A tyrosine side chain stands out from one helix of the target, a putative nucleotidyltransferase from Methanosarcina, with charged and polar residues close around it. The starting design, a three-helix minibinder of 75 residues, lies across this face. All structures and binding effects described here come from computation, and none has been measured.

Target sequence: MDTLKLRIEYAKKALRTLKAITEEPFSVIVRDAAIQRFEYTSEVFWKVVKGYLDIQEGIICNSPKSCFKEAFKVGLLSEEETVKILEMVDDRNLTSHTYHEDVAEEIYRKIKDYWKLMDEVCRRVVEKIELDFPGSPAEK

Starting binder sequence: SEEELYRRFELEDPAGVVAIIYNAVHRVLFAIIAPIVRARRRARGEDDDDADDEIYRLLNPLIDGLRALLFGNLP

Backbone model:
């Protein structure tokens, strides 16, 4: 549990810095920095979901796509969210090809929507962990 | 602002430094492991989307071990 809480805090920090870079005026430098942070943030994010599934659902998953599919099966993700996250995994795998301008621009256009999705799911994981740790009788 | 300038250069932002190192190591290890796994699977007549699960089963312990070493030295 403490490891999962640390992963969540680290993911929140990564998400905050990713949001901040998307608010900067566009330049090739800003775009490339945003893609680098997106690559890292998505990696930390799927490890949060992996940890949640292990601790809270008793499910072991080894790859990003398998973890997100299991998250859908247990109701952590909606169908729409799952489709978008699986597309995000494909885009994360393309980050090694961003020397092609078209690839870089396509990924950059989607980063804001991707951080919103990751941020929402992280908040949902936090809420579910707090509900499953009954230290507050007044809360469910 | 001054914090925004530091983020742009990523000199004082731990997320920037960790991102560069983690991404580089992850890419190198994946590039080594994935072709080996795919070649072994082809030799066994296995050539489908399940390759990722086998690749990450090998990759994850290596990355987790390296991350423990790297983060053990972070303030």
């Amino acid at each position: 549990m403490d490891t999962l809480k640390l992963r969540i805090e680290y993911a929140k920090k990564a998400l905050r810095t990713l949001k901040a870079i998307t608010e900067e005026p566009f330049s090739v430098i800003v775009r490339d920095a945003a893609i680098q942070r997106f690559e890292y943030t998505s990696e930390v994010f799927w490890k949060v979901v992996k940890g949640y599934l292990d601790i809270q659902e008793g499910i072991i998953c080894n790859s990003p796509k398998s973890c997100f599919k299991e998250a859908f099966k247990v109701g952590l993700l909606s169908e729409e969210e799952t489709v978008k996250i699986l597309e995000m995994v494909d885009d994360r795998n393309l980050t090694s090809h961003t020397y092609h301008e078209d690839v870089a621009e396509e990924i950059y256009r989607k980063i804001k929507d991707y951080w919103k999705l990751m941020d929402e799911v992280c908040r949902r994981v936090v809420e579910k962990i707090e509900l499953d740790f009954p230290g507050s009788p007044a809360e469910k | 602002s001054e914090e925004e300038l530091y983020r742009r250069f990523e000199l004082e932002d731990p997320a920037g430094v960790v991102a560069i190192i983690y991404n580089a190591v992850h890419r190198v290890l994946f590039a080594i492991i994935a072709p080996i796994v795919r070649a072994r699977r082809r030799a066994r007549g296995e050539d489908d989307d399940d390759a990722d699960d086998e690749i990450y089963r090998l990759l994850n312990p290596l990355i987790d071990g390296l991350r423990a070493l790297l983060f053990g030295n972070l303030p």

That tyrosine is target Y40, and binder A19 and Y22 rest on it from helix 2. Further along, binder N23 hydrogen-bonds to target Q36, and binder R27 forms a salt bridge with target E39. Helix 3 adds binder Y56, N60 and D64 around target W46, K47 and the N62–P64 stretch. Each step makes replacements in the template, meaning the best binder so far.

## Step 1: Y56R

Binder Y56 packs against target W46, N62, S63 and P64. Relative to the template, Y56R is predicted to make a far poorer binder. No reliable bound arrangement emerges. A flexible, charged arginine probably cannot reproduce the fit of a flat ring against tryptophan and proline.

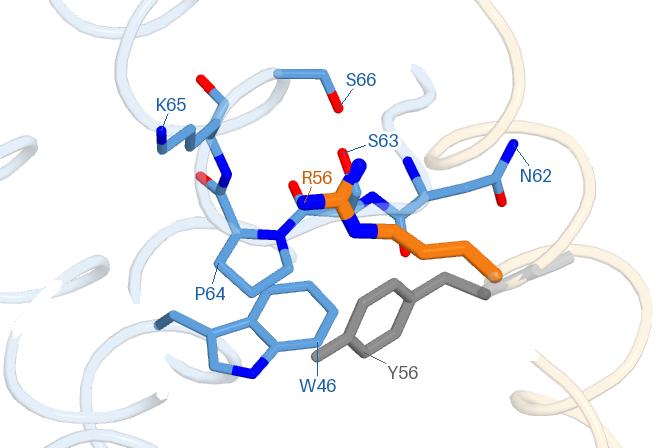
Y56R, overlaid on the template's pose near target W46 and N62–S66, with the old side chain gray, the new one orange and target residues blue. Dashes in these pictures mark polar contacts in a single prediction; the text counts only contacts that most of the models share.

## Step 2: E4Q

Binder E4, in helix 1, has no lasting contact with the target. Modelled binding after E4Q moves neither up nor down, so the template stays. Q4 is equally uninvolved, which likely explains the indifference, although the binder shifts and its D53 finds the backbone of target S63.

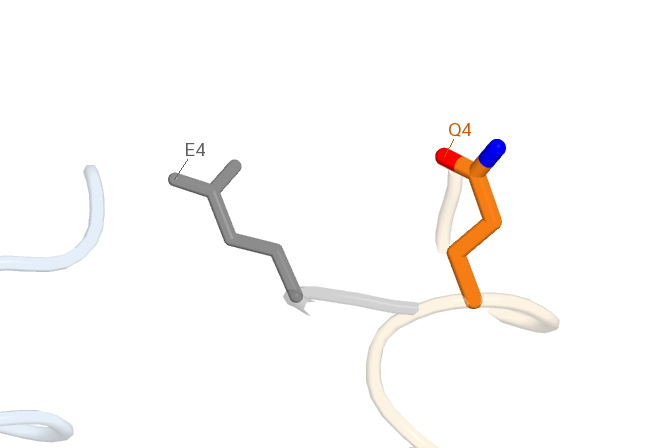
E4Q, with the old binder overlaid on the new pose and no target residue near enough to draw.

## Step 3: Y56I+N60F

Beside the ring of Y56, binder N60 hydrogen-bonds to the backbone of target N62. Following Y56I+N60F, the predicted complex is much less stable. The binder has no dependable placement. Phenylalanine cannot make that hydrogen bond and isoleucine lacks the ring, so either loss could matter.

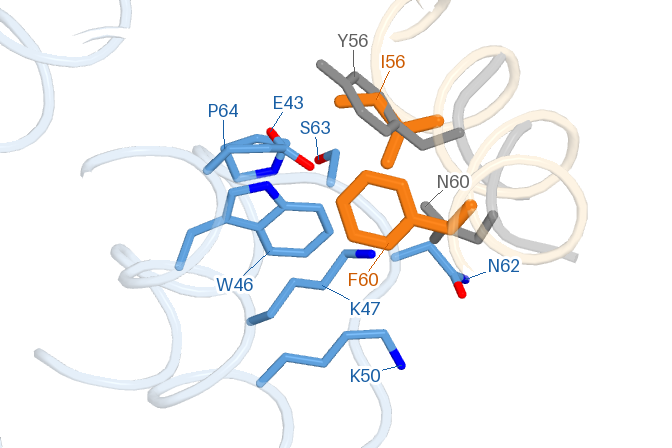
Y56I+N60F, overlaid on the template's pose near target W46, K47 and N62–P64.

## Step 4: R8H+A19Y+Y22K+H26Q

Binder R8 has no steady partner, and H26 only grazes target E43 and R92. Binder A19 and Y22 lie on target Y40, with Y22 also hydrogen-bonding to E43. The computed verdict on these replacements is weaker binding than the template's. The docking becomes uncertain. Crowding at 19 or losing the ring at 22 could disturb the fit on Y40, but the effects cannot be separated.

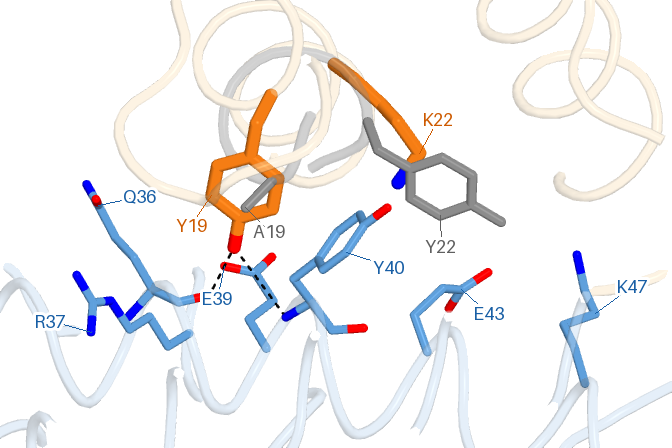
A19Y and Y22K beside target Q36, E39, Y40 and E43.

## Step 5: L5E

Binder L5 sits in helix 1 without a stable target contact. L5E pushes predicted binding upward, and the variant becomes the template. E5 merely brushes target L6, while elsewhere the binder's E12 backbone hydrogen-bonds to target K13 and its D52 to target S63. The benefit may be indirect, since the glutamate's own contact explains little.

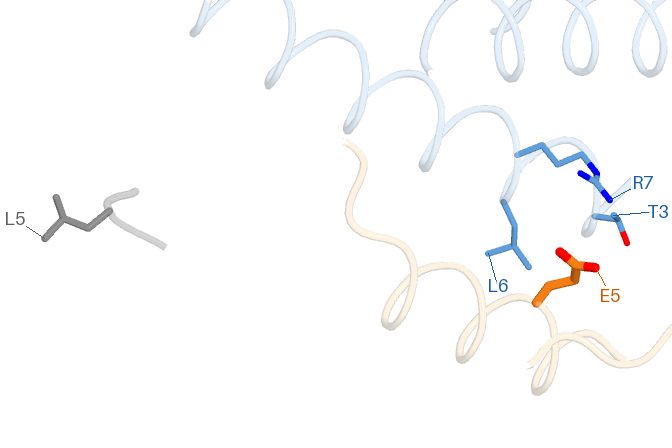
L5E near target T3, L6 and R7, with the old binder overlaid on the new pose.

## Step 6: F9M+A15W+N23I+F71Y

Binder F9 lies against target E9 and K13, A15 just reaches target R37, and F71 rests on target Y40. Binder N23 hydrogen-bonds to the side chain and backbone of target Q36. Together, the replacements are expected to make a much poorer binder than the template. No clear binding mode remains. Isoleucine cannot form the asparagine's hydrogen bonds and tryptophan needs far more room than alanine, though no single cause is established.

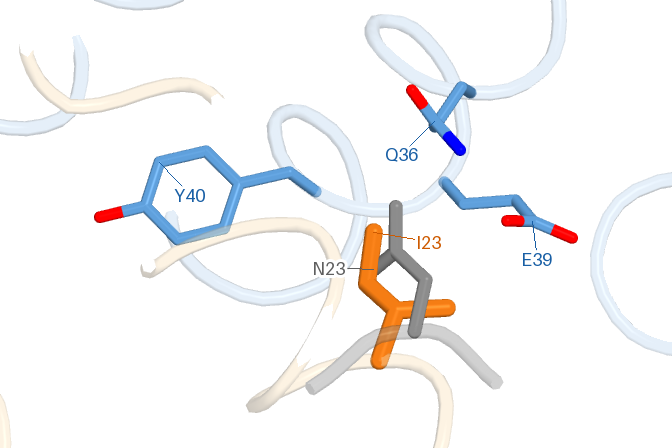
N23I beside target Q36, E39 and Y40.

## Step 7: F30D+Y56W

Binder F30 leans on target N93, and Y56 on target W46, S63 and P64. Per the model, binding after F30D+Y56W moves sharply downward. The complex has no trustworthy geometry. Tryptophan may be too large for the tyrosine's place, or aspartate may be a poor substitute for the ring at 30.

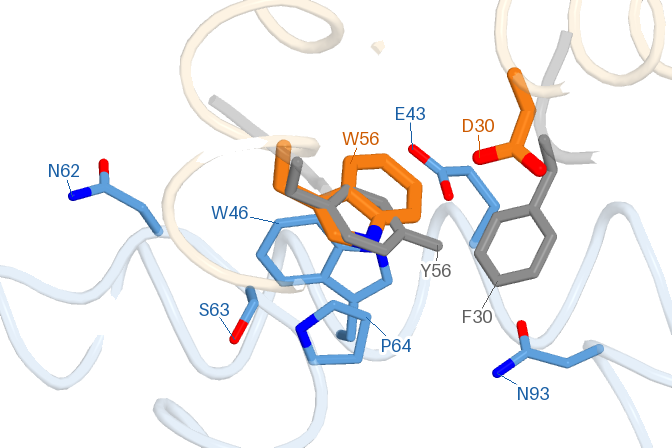
F30D+Y56W near target W46, N62–P64 and N93.

## Step 8: A19I+A68D

Binder A19 touches target Y40, while A68 in helix 3 makes no consistent contact. Following A19I+A68D, the modelled complex is far more stable, and both replacements enter the template. I19 reaches target Q36 as well as Y40, and D68 hydrogen-bonds to target Y10. The binder also resettles: its E12 and P14 leave target K13, its E2 and E5 meet target I29, and E5 hydrogen-bonds to target S27. Fuller packing and a carboxylate suited to a tyrosine hydroxyl may both contribute.

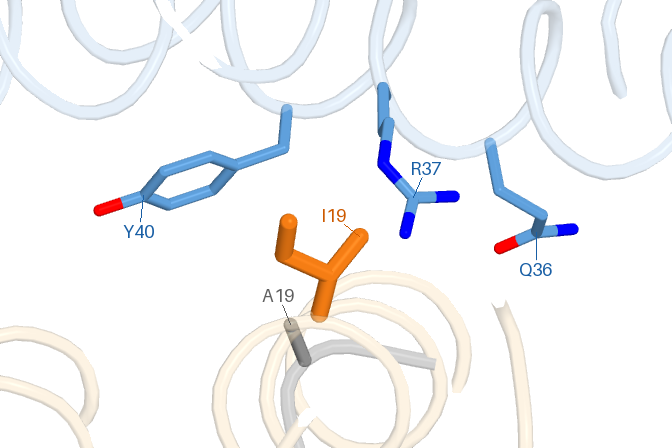
A19I beside target Q36, R37 and Y40.

## Step 9: I19A+H26F

Binder I19 covers target Q36 and Y40, and H26 now hydrogen-bonds to target E43. For I19A+H26F, the prediction is greatly weakened binding, so the template stands. A19 retains only Y40, while F26 lies against E43 and R92 with no hydrogen bond. Either the thinner packing or the missing polar contact could be responsible.

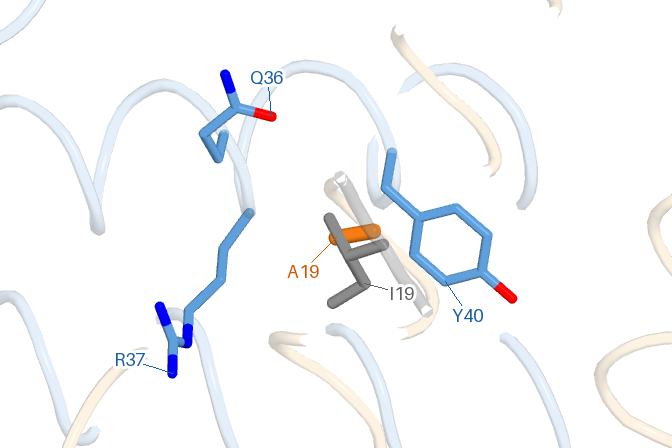
I19A beside target Q36, R37 and Y40.

## Step 10: Y56I

Binder Y56 still spans target W46, S63 and P64. Y56I alone drives computed binding steeply downward. I56 keeps only P64, and the binder moves, pulling helix 1 off target S27 and I29. A short, branched side chain apparently cannot bridge this patch as tyrosine does, which could also account for step 3.

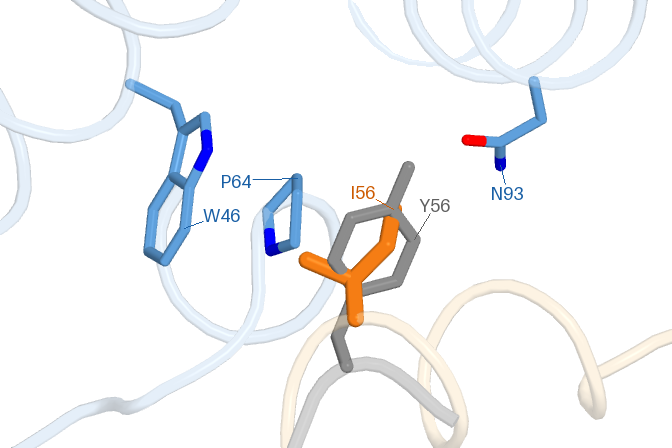
Y56I near target W46, P64 and N93, with the old binder overlaid on the new pose.

## Step 11: H26F

Binder H26 both packs against and hydrogen-bonds to target E43. By itself, H26F yields a binder predicted to be about equivalent to the template, which is retained. F26 contacts target E43 and R92, perhaps making up for the hydrogen bond. This points to I19A as the main liability in step 9.

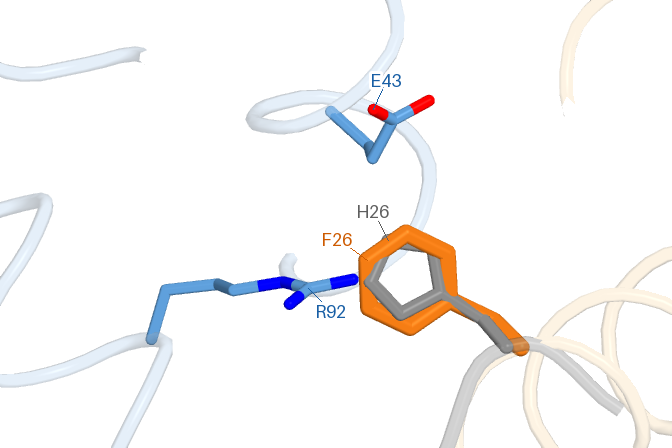
H26F beside target E43 and R92.

## Step 12: E10F+I19A+L62I+R67T

Binder E10 skims target A33 and R37, I19 packs on target Q36 and Y40, and L62 has no regular partner. Binder R67 rests on target Y10, close to the like charges of target R7 and K47. Modelled binding after these replacements moves upward, and all are carried into the template.

F10 spreads over target I29, D32, A33 and Q36. T67 keeps Y10 without the positive charge, A19 touches both Q36 and Y40, and I62 stays out of contact. Added burial and relieved repulsion are plausible causes. They may offset the return to alanine, so the cost of I19A seems to depend on its surroundings.

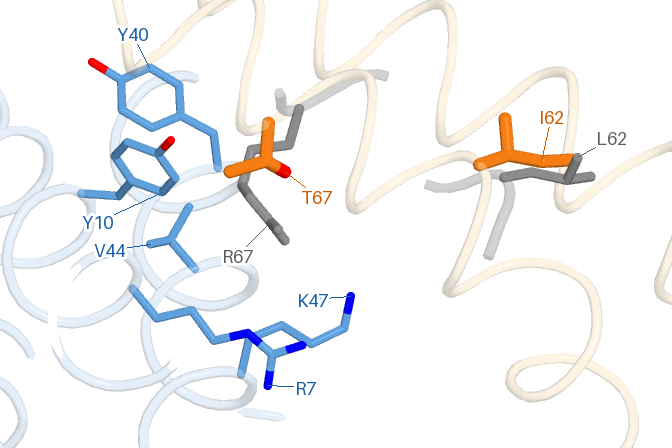
R67T and L62I, with target R7, Y10, Y40, V44 and K47.

## Step 13: F9S+F10W+Y22K+N23A

Binder F9 now covers target I21, E24 and V30, next to F10 on the I29–Q36 stretch. Binder Y22 lies on target Y40 and E43, and N23 hydrogen-bonds to the target Q36 backbone. With these replacements, the complex is computed to be much less stable. No convincing bound structure is found. Removing two rings, enlarging another and deleting an amide probably disrupts too much at once, and no one change can be blamed.

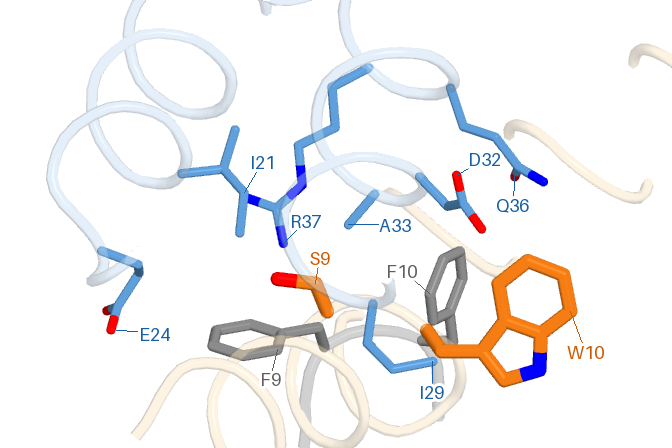
F9S and F10W, overlaid on the template's pose near target I21, E24, I29, D32, A33 and Q36.

## Step 14: Y22F+F30L

Binder Y22 packs against target Y40 and E43, whereas F30 no longer has a steady contact. The predicted effect of Y22F+F30L is weaker binding than the template's. F22 keeps the same neighbours and L30 gains none, but binder R27 loses its hydrogen bond to the target T95 backbone, and binder H26 its packing on E43. Helix 2 may sit slightly differently, though the contacts do not show which replacement is responsible.

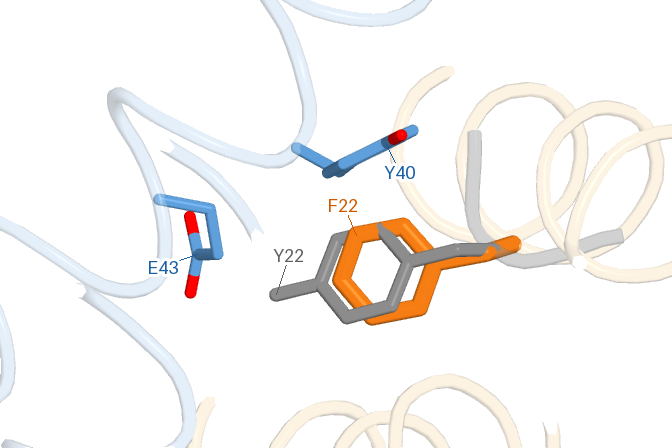
Y22F beside target Y40 and E43.

## Step 15: H26F

In this template, binder H26 hydrogen-bonds to both target E43 and R92. H26F leaves expected binding essentially where it is, and histidine stays. F26 simply packs on E43. As in step 11, the histidine's hydrogen bonds seem to offer little over another ring.

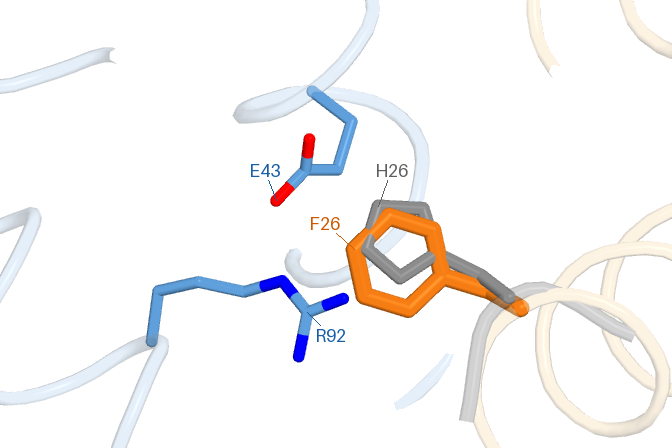
H26F in the step 12 template, beside target E43 and R92.

## Step 16: L74D

Binder L74, in the C-terminal tail, packs on target K13 and hydrogen-bonds to it through the backbone. Relative to the template, L74D makes a poorer binder in the model. D74 holds no contact, although its charge might seem suited to lysine. Leucine probably lies along the lysine's hydrocarbon stem and keeps the tail in place, whereas aspartate prefers water.

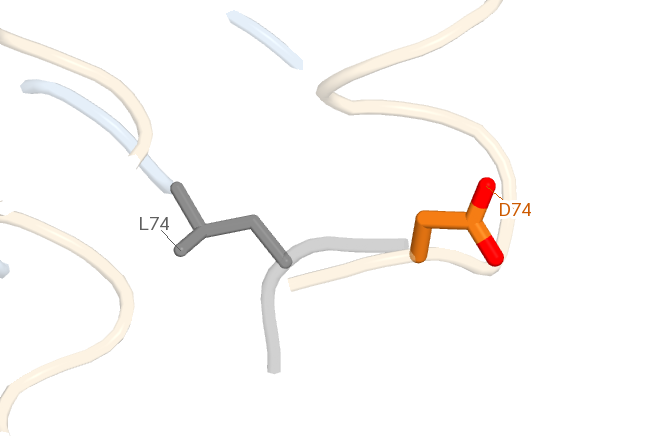
L74D, with the old binder overlaid on the new pose and no target residue within drawing range.

## Step 17: I20L

Binder I20 makes only glancing contact with target Q36. After I20L, predicted binding neither rises nor falls appreciably, and the template is kept. L20 touches Q36 just as lightly, so exchanging these similar side chains likely changes little.

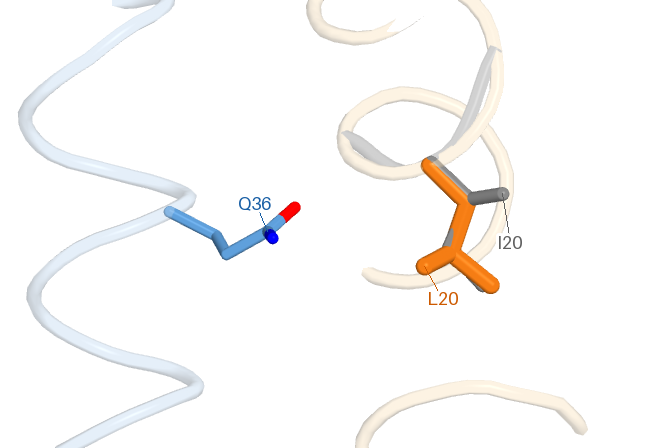
I20L beside target Q36.

## The resulting design

The best design is the template from step 12. It carries L5E, E10F, L62I, R67T and A68D, with position 19 back at alanine. It is predicted to bind far better than the starting design, with a confidently modelled interface.

Final binder sequence: SEEEEYRRFFLEDPAGVVAIIYNAVHRVLFAIIAPIVRARRRARGEDDDDADDEIYRLLNPIIDGLTDLLFGNLP

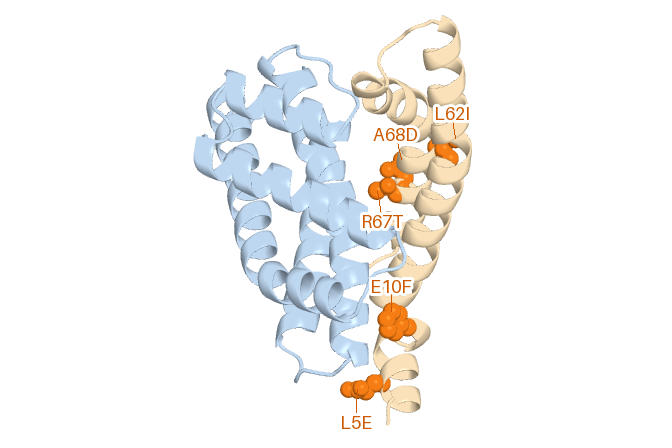
The final complex, with the target pale blue, the binder pale orange and side chains that differ from the start shown as orange spheres.

The predictions favor tyrosine at binder position 56, against target W46, S63 and P64. Arginine and isoleucine each carry a large predicted cost there, and the variant containing tryptophan also fares badly. Around target Y40, they favor nonpolar cover from binder V18, A19, Y22 and F71, with the best size at 19 depending on the rest of the design. Binder F9 and F10 extend that cover to target I21, I29, V30 and A33, and L74 holds the tail against target K13.

The favored polar residues match their neighbours. Binder N23 hydrogen-bonds to target Q36, R27 pairs with target E39, and N60 meets the target N62 backbone. Near target R7, Y10 and K47, the preferred design has acidic D64 and D68 and neutral T67, while binder E5 reaches target S27. Many of these residues are tested only in groups or not at all, so their individual worth is uncertain.

Binder positions 4, 20 and 26 tolerate the replacements tried. The predictions argue against replacing Y56, putting aspartate at 74, or stripping several rings and hydrogen-bonding side chains from the interface at once.